User: What surface does this nanobody cover on its target, a quercetin dioxygenase-like cupin family protein from Williamsia?

Target: MHIVRSSIDTAKGPKDWFTGDVYIDAVAAAPAPSRVSANLVHFMPGARTHWHRHALSQSVFVTEGVGLCQRRGGPVEVIRPGDRVLFEANEEHWHGAAPTRLMVHLAINEADDDNAAVEWLSPVTDDEYNQA

Starting nanobody: QVQLQESGGGSVQAGGSLKLSCAASGRTYSINAMGWFRQAPGQDREFVATIRINGGTKYADSVKGRFTISRDNAKNTGYLQMNSLKPEDTAVYYCAASIIDGGSSEGFYQYWGQGTQVTVSS

The two are predicted to dock like this:
Amino acid sequence: MHIVRSSIDTAKGPKDWFTGDVYIDAVAAAPAPSRVSANLVHFMPGARTHWHRHALSQSVFVTEGVGLCQRRGGPVEVIRPGDRVLFEANEEHWHGAAPTRLMVHLAINEADDDNAAVEWLSPVTDDEYNQA
Amino acid sequence: QVQLQESGGGSVQAGGSLKLSCAASGRTYSINAMGWFRQAPGQDREFVATIRINGGTKYADSVKGRFTISRDNAKNTGYLQMNSLKPEDTAVYYCAASIIDGGSSEGFYQYWGQGTQVTVSS
């Protein structure tokens, strides 16, 4: 048993993954054979992921604020605290905060047999984002 | 809160081998990934390799098959085994640590070492 007291450092989300200001607290990462990772992701208003996909699924549980998400070819959907979103394997998608509200969610990812979890794609443009 | 110190650099003839070490100190239990980057004179710093706490690895295409990244979690130390070295591998090699995840971009890493010189003579 190892207790990690409150996250000792918060990471700023890199611009390769995010548009706008995003802050990440690590929740879980374990050595092999575990492949699960989890992060608490804080999106400032208007901030969002780039388009991305997972080799396996990603689960997102909204804890605070108002979020947006979209699968490639689908509509932009609003997500609120208590909502859970399952992004399916290889499904291109994005998620982030609404224009005037922050959003916080727990993200749970599983790495595949090559220990890869995420393929990051292009940024979500303002035109794509504002179609909500 | 994490300090990194590289060692094991030096000079070697082309075709030779070197092993770099990166000793981590401080809040080392927060390290989810360790990576290596390099910078040759007059060039931008480029990604070499990364290893996640779960053992997952990624390599730059230019070093794949020649370099092997590893880590010893008990010693809080990462390693880069460099085989079949070429003159174009000459650079300052930097160790980096991430508290969230490892990737090929510098932006994934919050902590950096001071660098160690590797020189490969033809």
């Amino acid at each position: 048993m190892h207790i990690v007291r409150s996250s000792i450092d918060t990471a700023k989300g890199p611009k390769d993954w995010f548009t706008g200001d995003v802050y990440i607290d690590a929740v879980a990462a374990a050595p092999a054979p575990s492949r699960v990772s989890a992060n608490l992701v804080h999106f400032m208003p208007g901030a969002r992921t780039h388009w991305h996909r997972h080799a396996l699924s990603q689960s997102v549980f909204v804890t605070e604020g108002v979020g947006l998400c979209q699968r490639r070819g689908g509509p932009v959907e609003v997500i609120r605290p208590g909502d859970r979103v399952l992004f399916e394997a290889n499904e291109e998608h994005w998620h982030g905060a609404a224009p005037t509200r922050l959003m916080v969610h727990l993200a749970i990812n599983e790495a595949d047999d090559d220990n890869a979890a995420v393929e990051w794609l292009s940024p979500v443009t303002d035109d794509e984002y504002n179609q909500a | 809160q994490v300090q990194l110190q590289e060692s094991g650099g030096g000079s070697v003839q082309a075709g030779g081998s070197l092993k770099l070490s990166c000793a981590a100190s401080g809040r080392t239990y927060s390290i989810n990934a360790m990576g290596w980057f390099r910078q040759a004179p007059g060039q931008d710093r480029e990604f070499v390799a990364t290893i996640r706490i779960n053992g997952g690895t990624k390599y730059a295409d230019s070093v794949k098959g020649r370099f092997t990244i590893s880590r010893d979690n008990a010693k809080n130390t990462g390693y880069l085994q460099m085989n079949s070295l070429k003159p174009e591998d000459t650079a300052v090699y930097y160790c980096a640590a991430s508290i969230i995840d490892g990737g090929s971009s510098e932006g994934f890493y919050q902590y950096w070492g001071q660098g160690t010189q590797v020189t490969v003579s033809s």

Reply: It covers mostly loops. Numbering sequentially along each chain, the binder's CDR3 lies across the target stretch from Asp9 to Trp17 and reaches Ile24 on a strand, while CDR1 and CDR2 meet target Ala29 to Pro31. All structures and binding changes here are computed predictions, not observations.

User: Suppose binder Ile53, which rests on target Ala29, Ala30 and Pro31, goes to Tyr, and Gly107, which grazes target Pro14, goes to Thr. Is that an upgrade?

Reply: No, a large predicted downgrade, so the starting design remains the incumbent, the best so far. No reliable pose emerges. Tyrosine may be too bulky for that patch, but either substitution could be responsible.

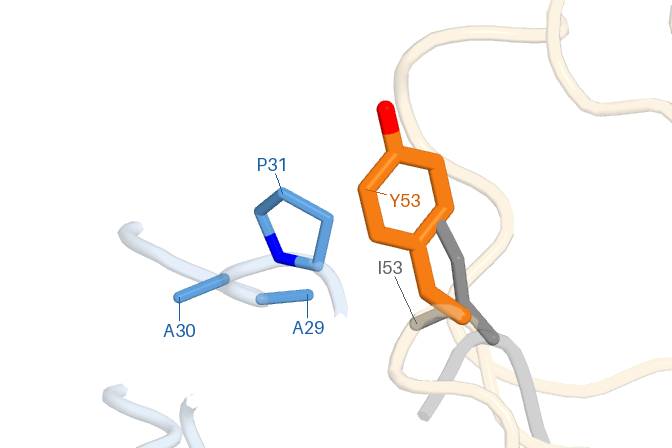
Ile53 to Tyr beside target Ala29, Ala30 and Pro31, with the old side chain gray, the new one orange and target residues blue. The close-ups each come from a single predicted structure, whose polar contacts are dashed; the text goes by what most predictions agree on, which may be fewer bonds.

User: Binder Ser105 and Tyr111 hydrogen-bond to target Asp16 and Asp9, respectively. True or false: a variant with Ser105 to Lys and Tyr111 to Asn binds about as well as the incumbent?

Reply: False; it is predicted to bind worse. Its placement is uncertain, though the shorter asparagine may fail to reach target Asp9.

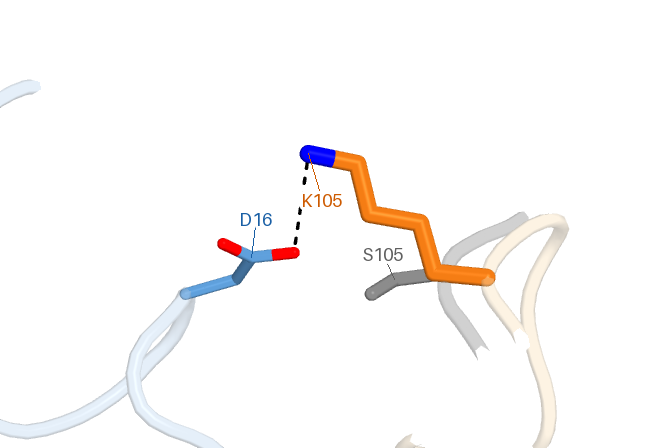
Ser105 to Lys beside target Asp16.

User: I wonder how Asn54 to Asp with Ile99 to Leu affects recognition. Binder Asn54 skims several target residues, including Pro31 and Arg35, while Ile99 lies against target Asp9, Thr10 and Ala11.

Reply: Predicted recognition suffers greatly. Without a dependable pose, contacts cannot say whether the added charge or the altered branching is to blame.

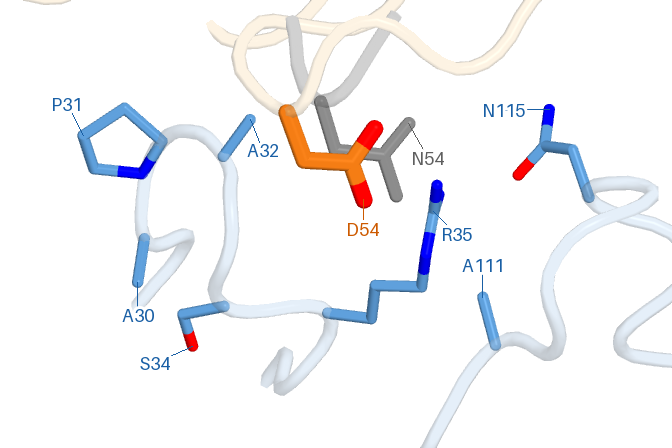
Asn54 to Asp near target Pro31, Ser34 and Arg35.

User: Predict how Gly56 to Leu and Asp101 to Ile affect complex formation. Binder Gly56 brushes target Asn115, and Asp101 leans on target Trp17.

Reply: Complex formation is predicted to be disfavoured, and the new contacts are unclear. Glycine permits backbone shapes that leucine resists, which may matter in CDR2.

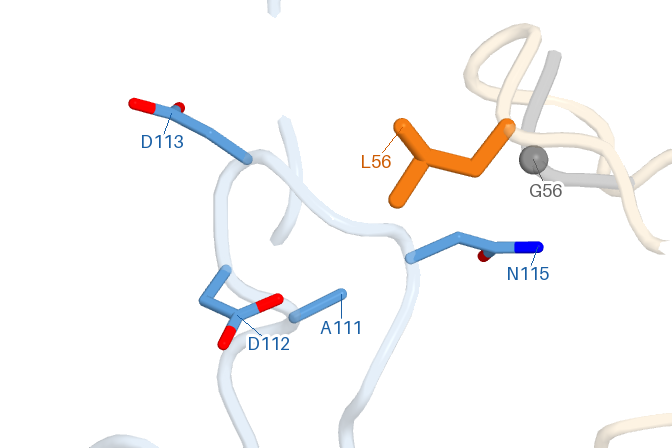
Gly56 to Leu near target Asp112, Asp113 and Asn115.

User: Suppose we pair Gly56 to Arg, beside target Asn115, with Ile99 to Leu, against target Asp9 to Ala11. Would binding improve?

Reply: No, predicted binding falls sharply, with no settled pose. Both positions have appeared in losing variants, but neither is changed alone, so the cause stays open.

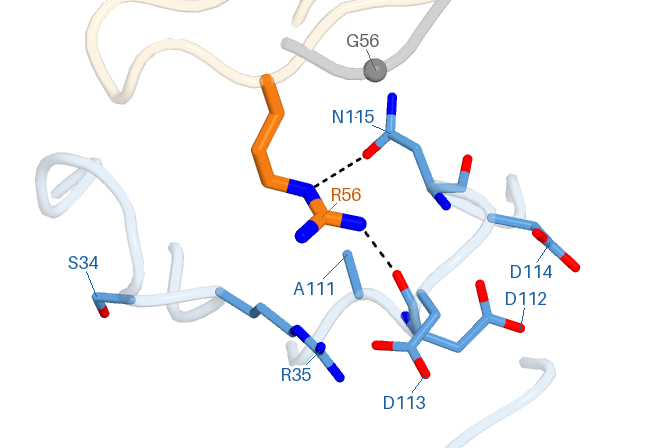
Gly56 to Arg near target Arg35, Asp112 and Asn115.

User: Take Gly56 to Ala, Ser105 to Arg and Gly107 to Asp. The glycines graze target Asn115 and Pro14, and the serine bonds to target Asp16. Is it true that binding stays about equal?

Reply: No, it is predicted to be far worse. The variant cannot be placed reliably; two larger, charged side chains so close together might disturb CDR3.

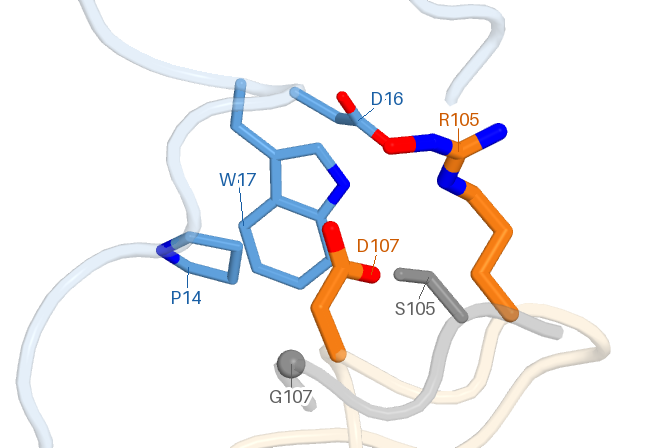
Gly107 to Asp and Ser105 to Arg near target Pro14, Asp16 and Trp17.

User: How does recognition respond to Ile53 to Val, on the target's Ala29 to Pro31 patch, together with Gly56 to Arg, next to target Asn115?

Reply: It suffers badly in the prediction. No trustworthy contacts are available, but valine may cover less of that nonpolar patch, and replacing the glycine may also cost something.

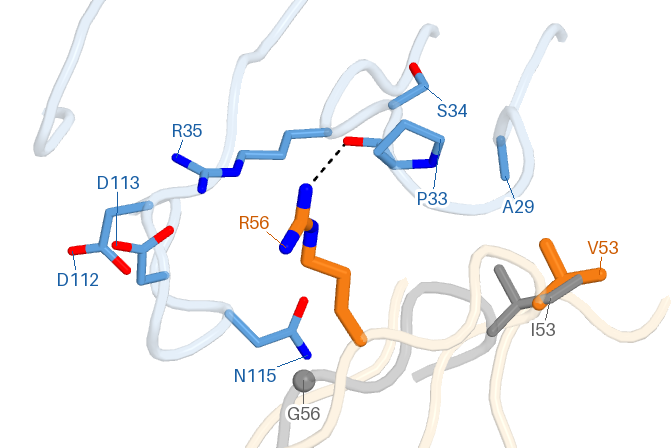
Gly56 to Arg and Ile53 to Val near target Ala29, Arg35 and Asn115.

User: What is the forecast for Tyr29 to Val, Gly55 to Leu and Ser105 to Gly? Binder Tyr29 lightly touches target His2 and Val4, Gly55 skims target Asn115, and Ser105 bonds to target Asp16.

Reply: Complex formation is predicted to be strongly disfavoured. With all three CDRs altered and no clear pose, contacts offer no explanation.

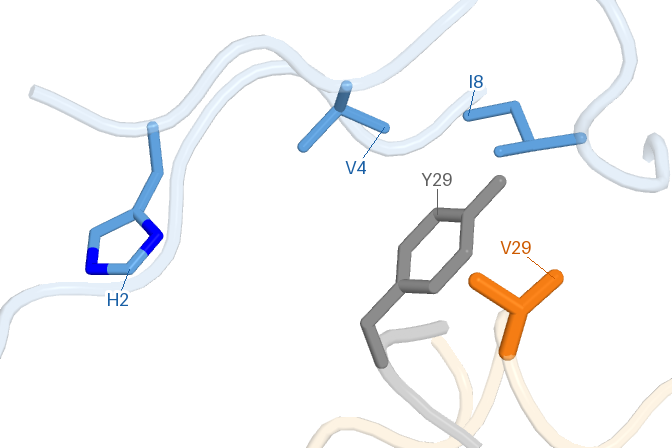
Tyr29 to Val near target His2, Val4 and Ile8.

User: Would Asn54 to His with Gly107 to Tyr be an upgrade? The old residues make only glancing contacts, around target Pro31 and Pro14 respectively.

Reply: No, a steep predicted downgrade. The binding arrangement is unresolved; perhaps one or both sites lack room for a ring.

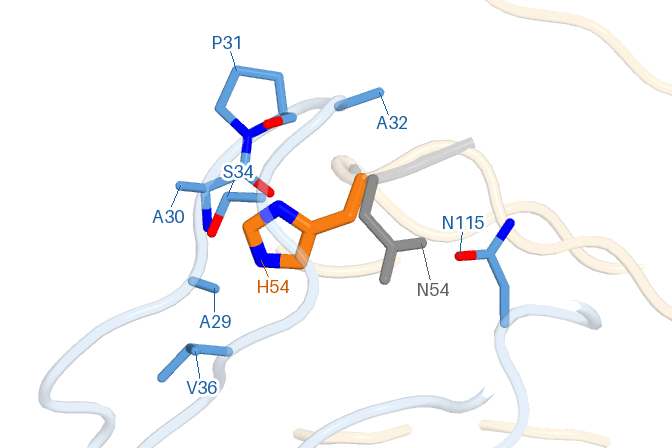
Asn54 to His, laid onto the incumbent's pose, near target Pro31, Ser34 and Asn115.

User: Binder Thr28 has no lasting target contact, and Gly107 just reaches target Pro14. Claim: Thr28 to Asn with Gly107 to Ser leaves binding about the same. True or false?

Reply: False; the variant is predicted to bind better and becomes the incumbent, carrying both substitutions forward. Binder Ser107 brushes target Pro14, Lys15 and Asp16, while Asn28 finds no steady partner. A small polar side chain may suit position 107, but such faint contacts do not really explain the gain.

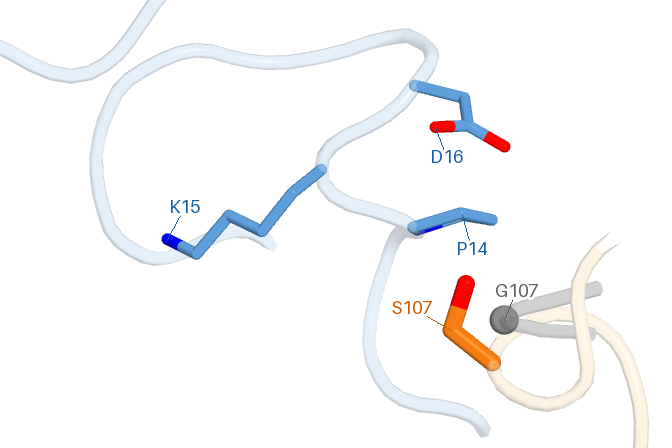
Gly107 to Ser beside target Pro14, Lys15 and Asp16.

User: I wonder what Ile99 to Asn and Ser105 to Val do for recognition. In this incumbent, Ile99 rests on target Asp9 and Ala11, and Ser105 only grazes target Asp16.

Reply: Predicted recognition improves, and both are kept. Binder Asn99 hydrogen-bonds to the backbone of target Asp9, and Val105 sits against target Pro14 and Trp17. Plausibly the amide satisfies an exposed backbone group while valine covers nonpolar rings.

Elsewhere, binder Asn28 gains a hydrogen bond to target Ser7, Ile100 meets target Ala26, and Phe108 meets target Ile24. Packing is lost between binder Asp101 and target Trp17, and between binder Phe108 and target Asp16.

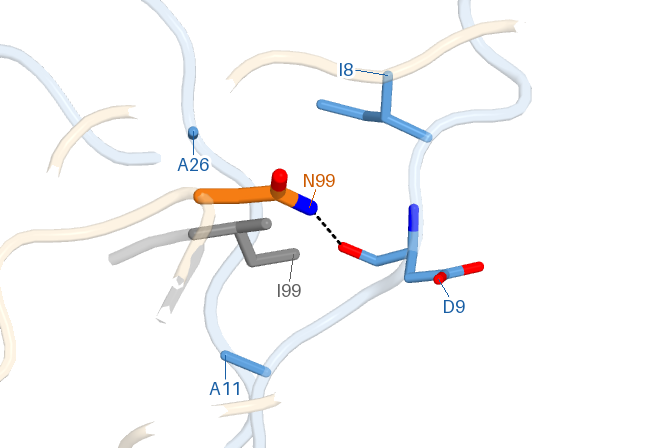
Ile99 to Asn near target Ile8, Asp9, Ala11 and Ala26.

User: Predict the outcome of Ser30 to Thr, Glu106 to Pro and Phe108 to His. Binder Ser30 contacts target Val4, Glu106 has no stable partner, and Phe108 covers target Gly13, Pro14, Trp17 and Ile24.

Reply: Complex formation is predicted to be favoured, so all three enter the incumbent. Binder His108 stays against target Pro14 and Trp17 and adds a hydrogen bond to target Asp16. Binder Thr30 and Pro106 make no steady contact, and Val105 loses its packing with target Trp17. Histidine may help by combining a flat ring with polarity, and proline may stiffen CDR3, but their contributions cannot be separated.

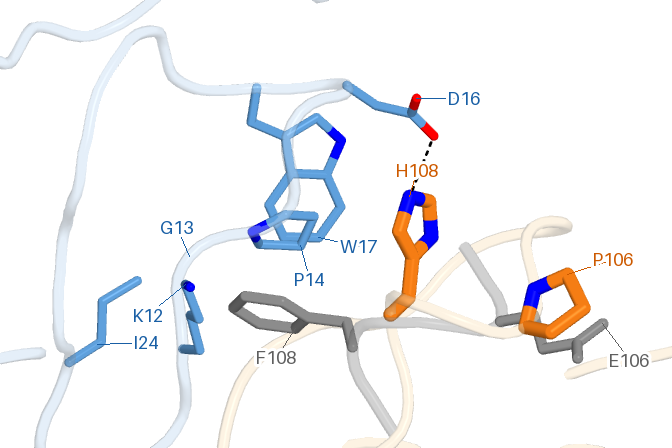
Phe108 to His and Glu106 to Pro near target Pro14, Asp16 and Trp17.

User: Suppose we make Ile53 to Leu, Asn99 to Asp and Asp101 to Arg. In that order, the old residues cover target Ala29 to Pro31, bond to the target Asp9 backbone and skim target Trp17. An upgrade?

Reply: No, a major predicted downgrade, without a credible pose. Binder Asp99 might repel target Asp9, and it lacks asparagine's side-chain hydrogen-bond donor, though the other substitutions could also hurt.

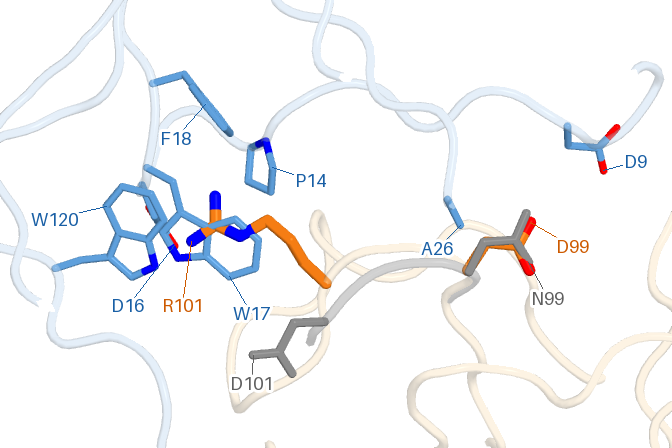
Asp101 to Arg and Asn99 to Asp, laid onto the incumbent's pose, near target Asp9, Asp16 and Trp17.

User: Binder Asn54 lightly touches the target loop around Pro31 and, like Gly56, target Asn115. True or false: Asn54 to Asp with Gly56 to Arg matches the incumbent?

Reply: False; predicted binding is far worse. Binder Asp54 presses on target Pro31, while Arg56 lies against target Asn115 and hydrogen-bonds to it and to the target Asp112 backbone. However, Arg56 comes close to the target's positive Arg35, and binder Ile53 loses its packing on target Ala30. Since every variant replacing Gly56 loses, altered loop shape may matter as well as repulsion.

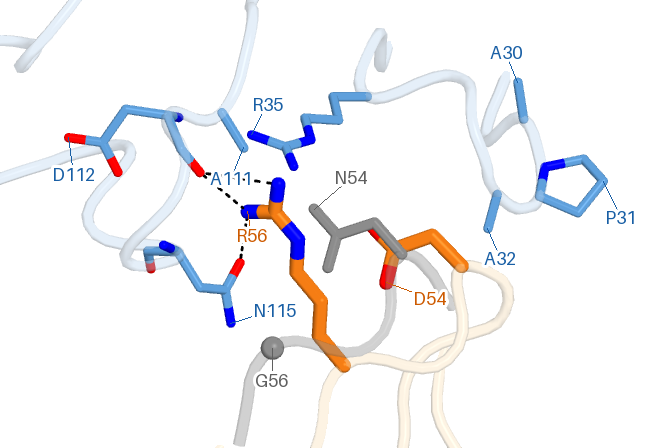
Asn54 to Asp and Gly56 to Arg near target Pro31, Arg35, Asp112 and Asn115.

User: How do Asn28 to Tyr, Arg52 to Ser and Tyr111 to Asn affect recognition? Binder Asn28 now rests on target Val4 and Arg5, bonding to the target's Arg5 backbone and Ser7. Binder Arg52 bonds to the target Asn115 backbone, and Tyr111 both packs against and bonds to target Asp9.

Reply: Recognition is predicted to suffer severely. No firm pose results, possibly because hydrogen bonds are disrupted at three separate sites.

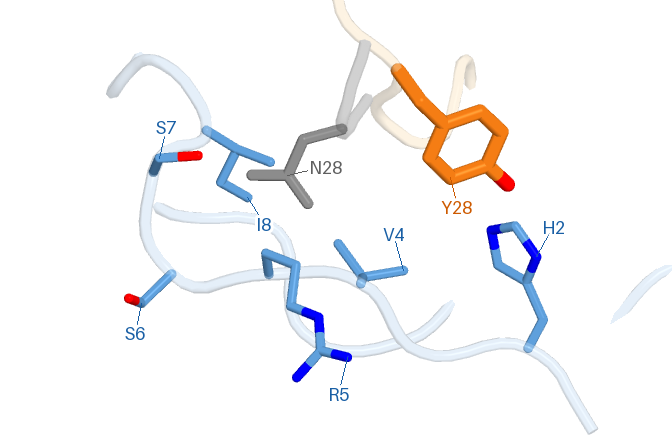
Asn28 to Tyr near target Val4, Arg5 and Ser7.

User: Which design comes out best, and what does this target want from a binder?

Reply: The best design is: QVQLQESGGGSVQAGGSLKLSCAASGRNYTINAMGWFRQAPGQDREFVATIRINGGTKYADSVKGRFTISRDNAKNTGYLQMNSLKPEDTAVYYCAASNIDGGSVPSHYQYWGQGTQVTVSS

It carries Thr28 to Asn, Ser30 to Thr, Ile99 to Asn, Ser105 to Val, Glu106 to Pro, Gly107 to Ser and Phe108 to His. It is predicted to bind far better than the start, with moderate confidence in the interface.

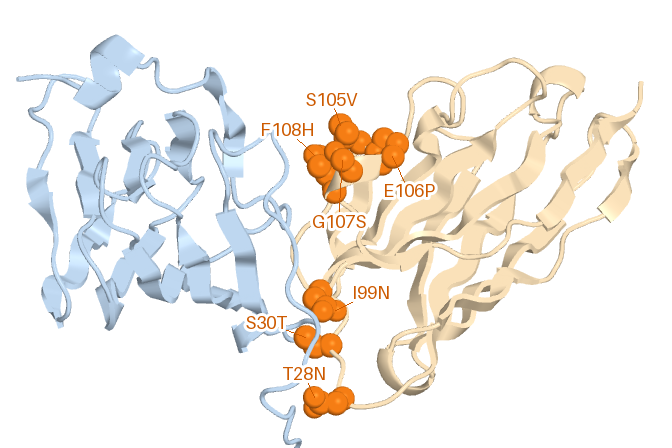
The final complex, with the target pale blue, the binder pale orange and side chains that differ from the start as orange spheres.

The predictions favour hydrogen-bonding side chains facing the target's loops: binder Asn28 at target Arg5 and Ser7, Asn99 and Tyr111 at target Asp9, and Arg52 at target Asn115. At binder position 108, they favour a polar ring that covers target Pro14 and Trp17 while bonding to Asp16. Nonpolar packing comes from binder Ile53 on target Ala29 to Pro31 and Ile100 on target Ala11 and Ile24, supported by binder Asn32 on target Ala29 and Gln110 on target Ala11.

They also favour leaving CDR2 intact, glycines included, keeping binder position 107 small, and avoiding like charges near target Arg35 and probably Asp9. Because substitutions always come in groups here, each single-position preference remains an inference.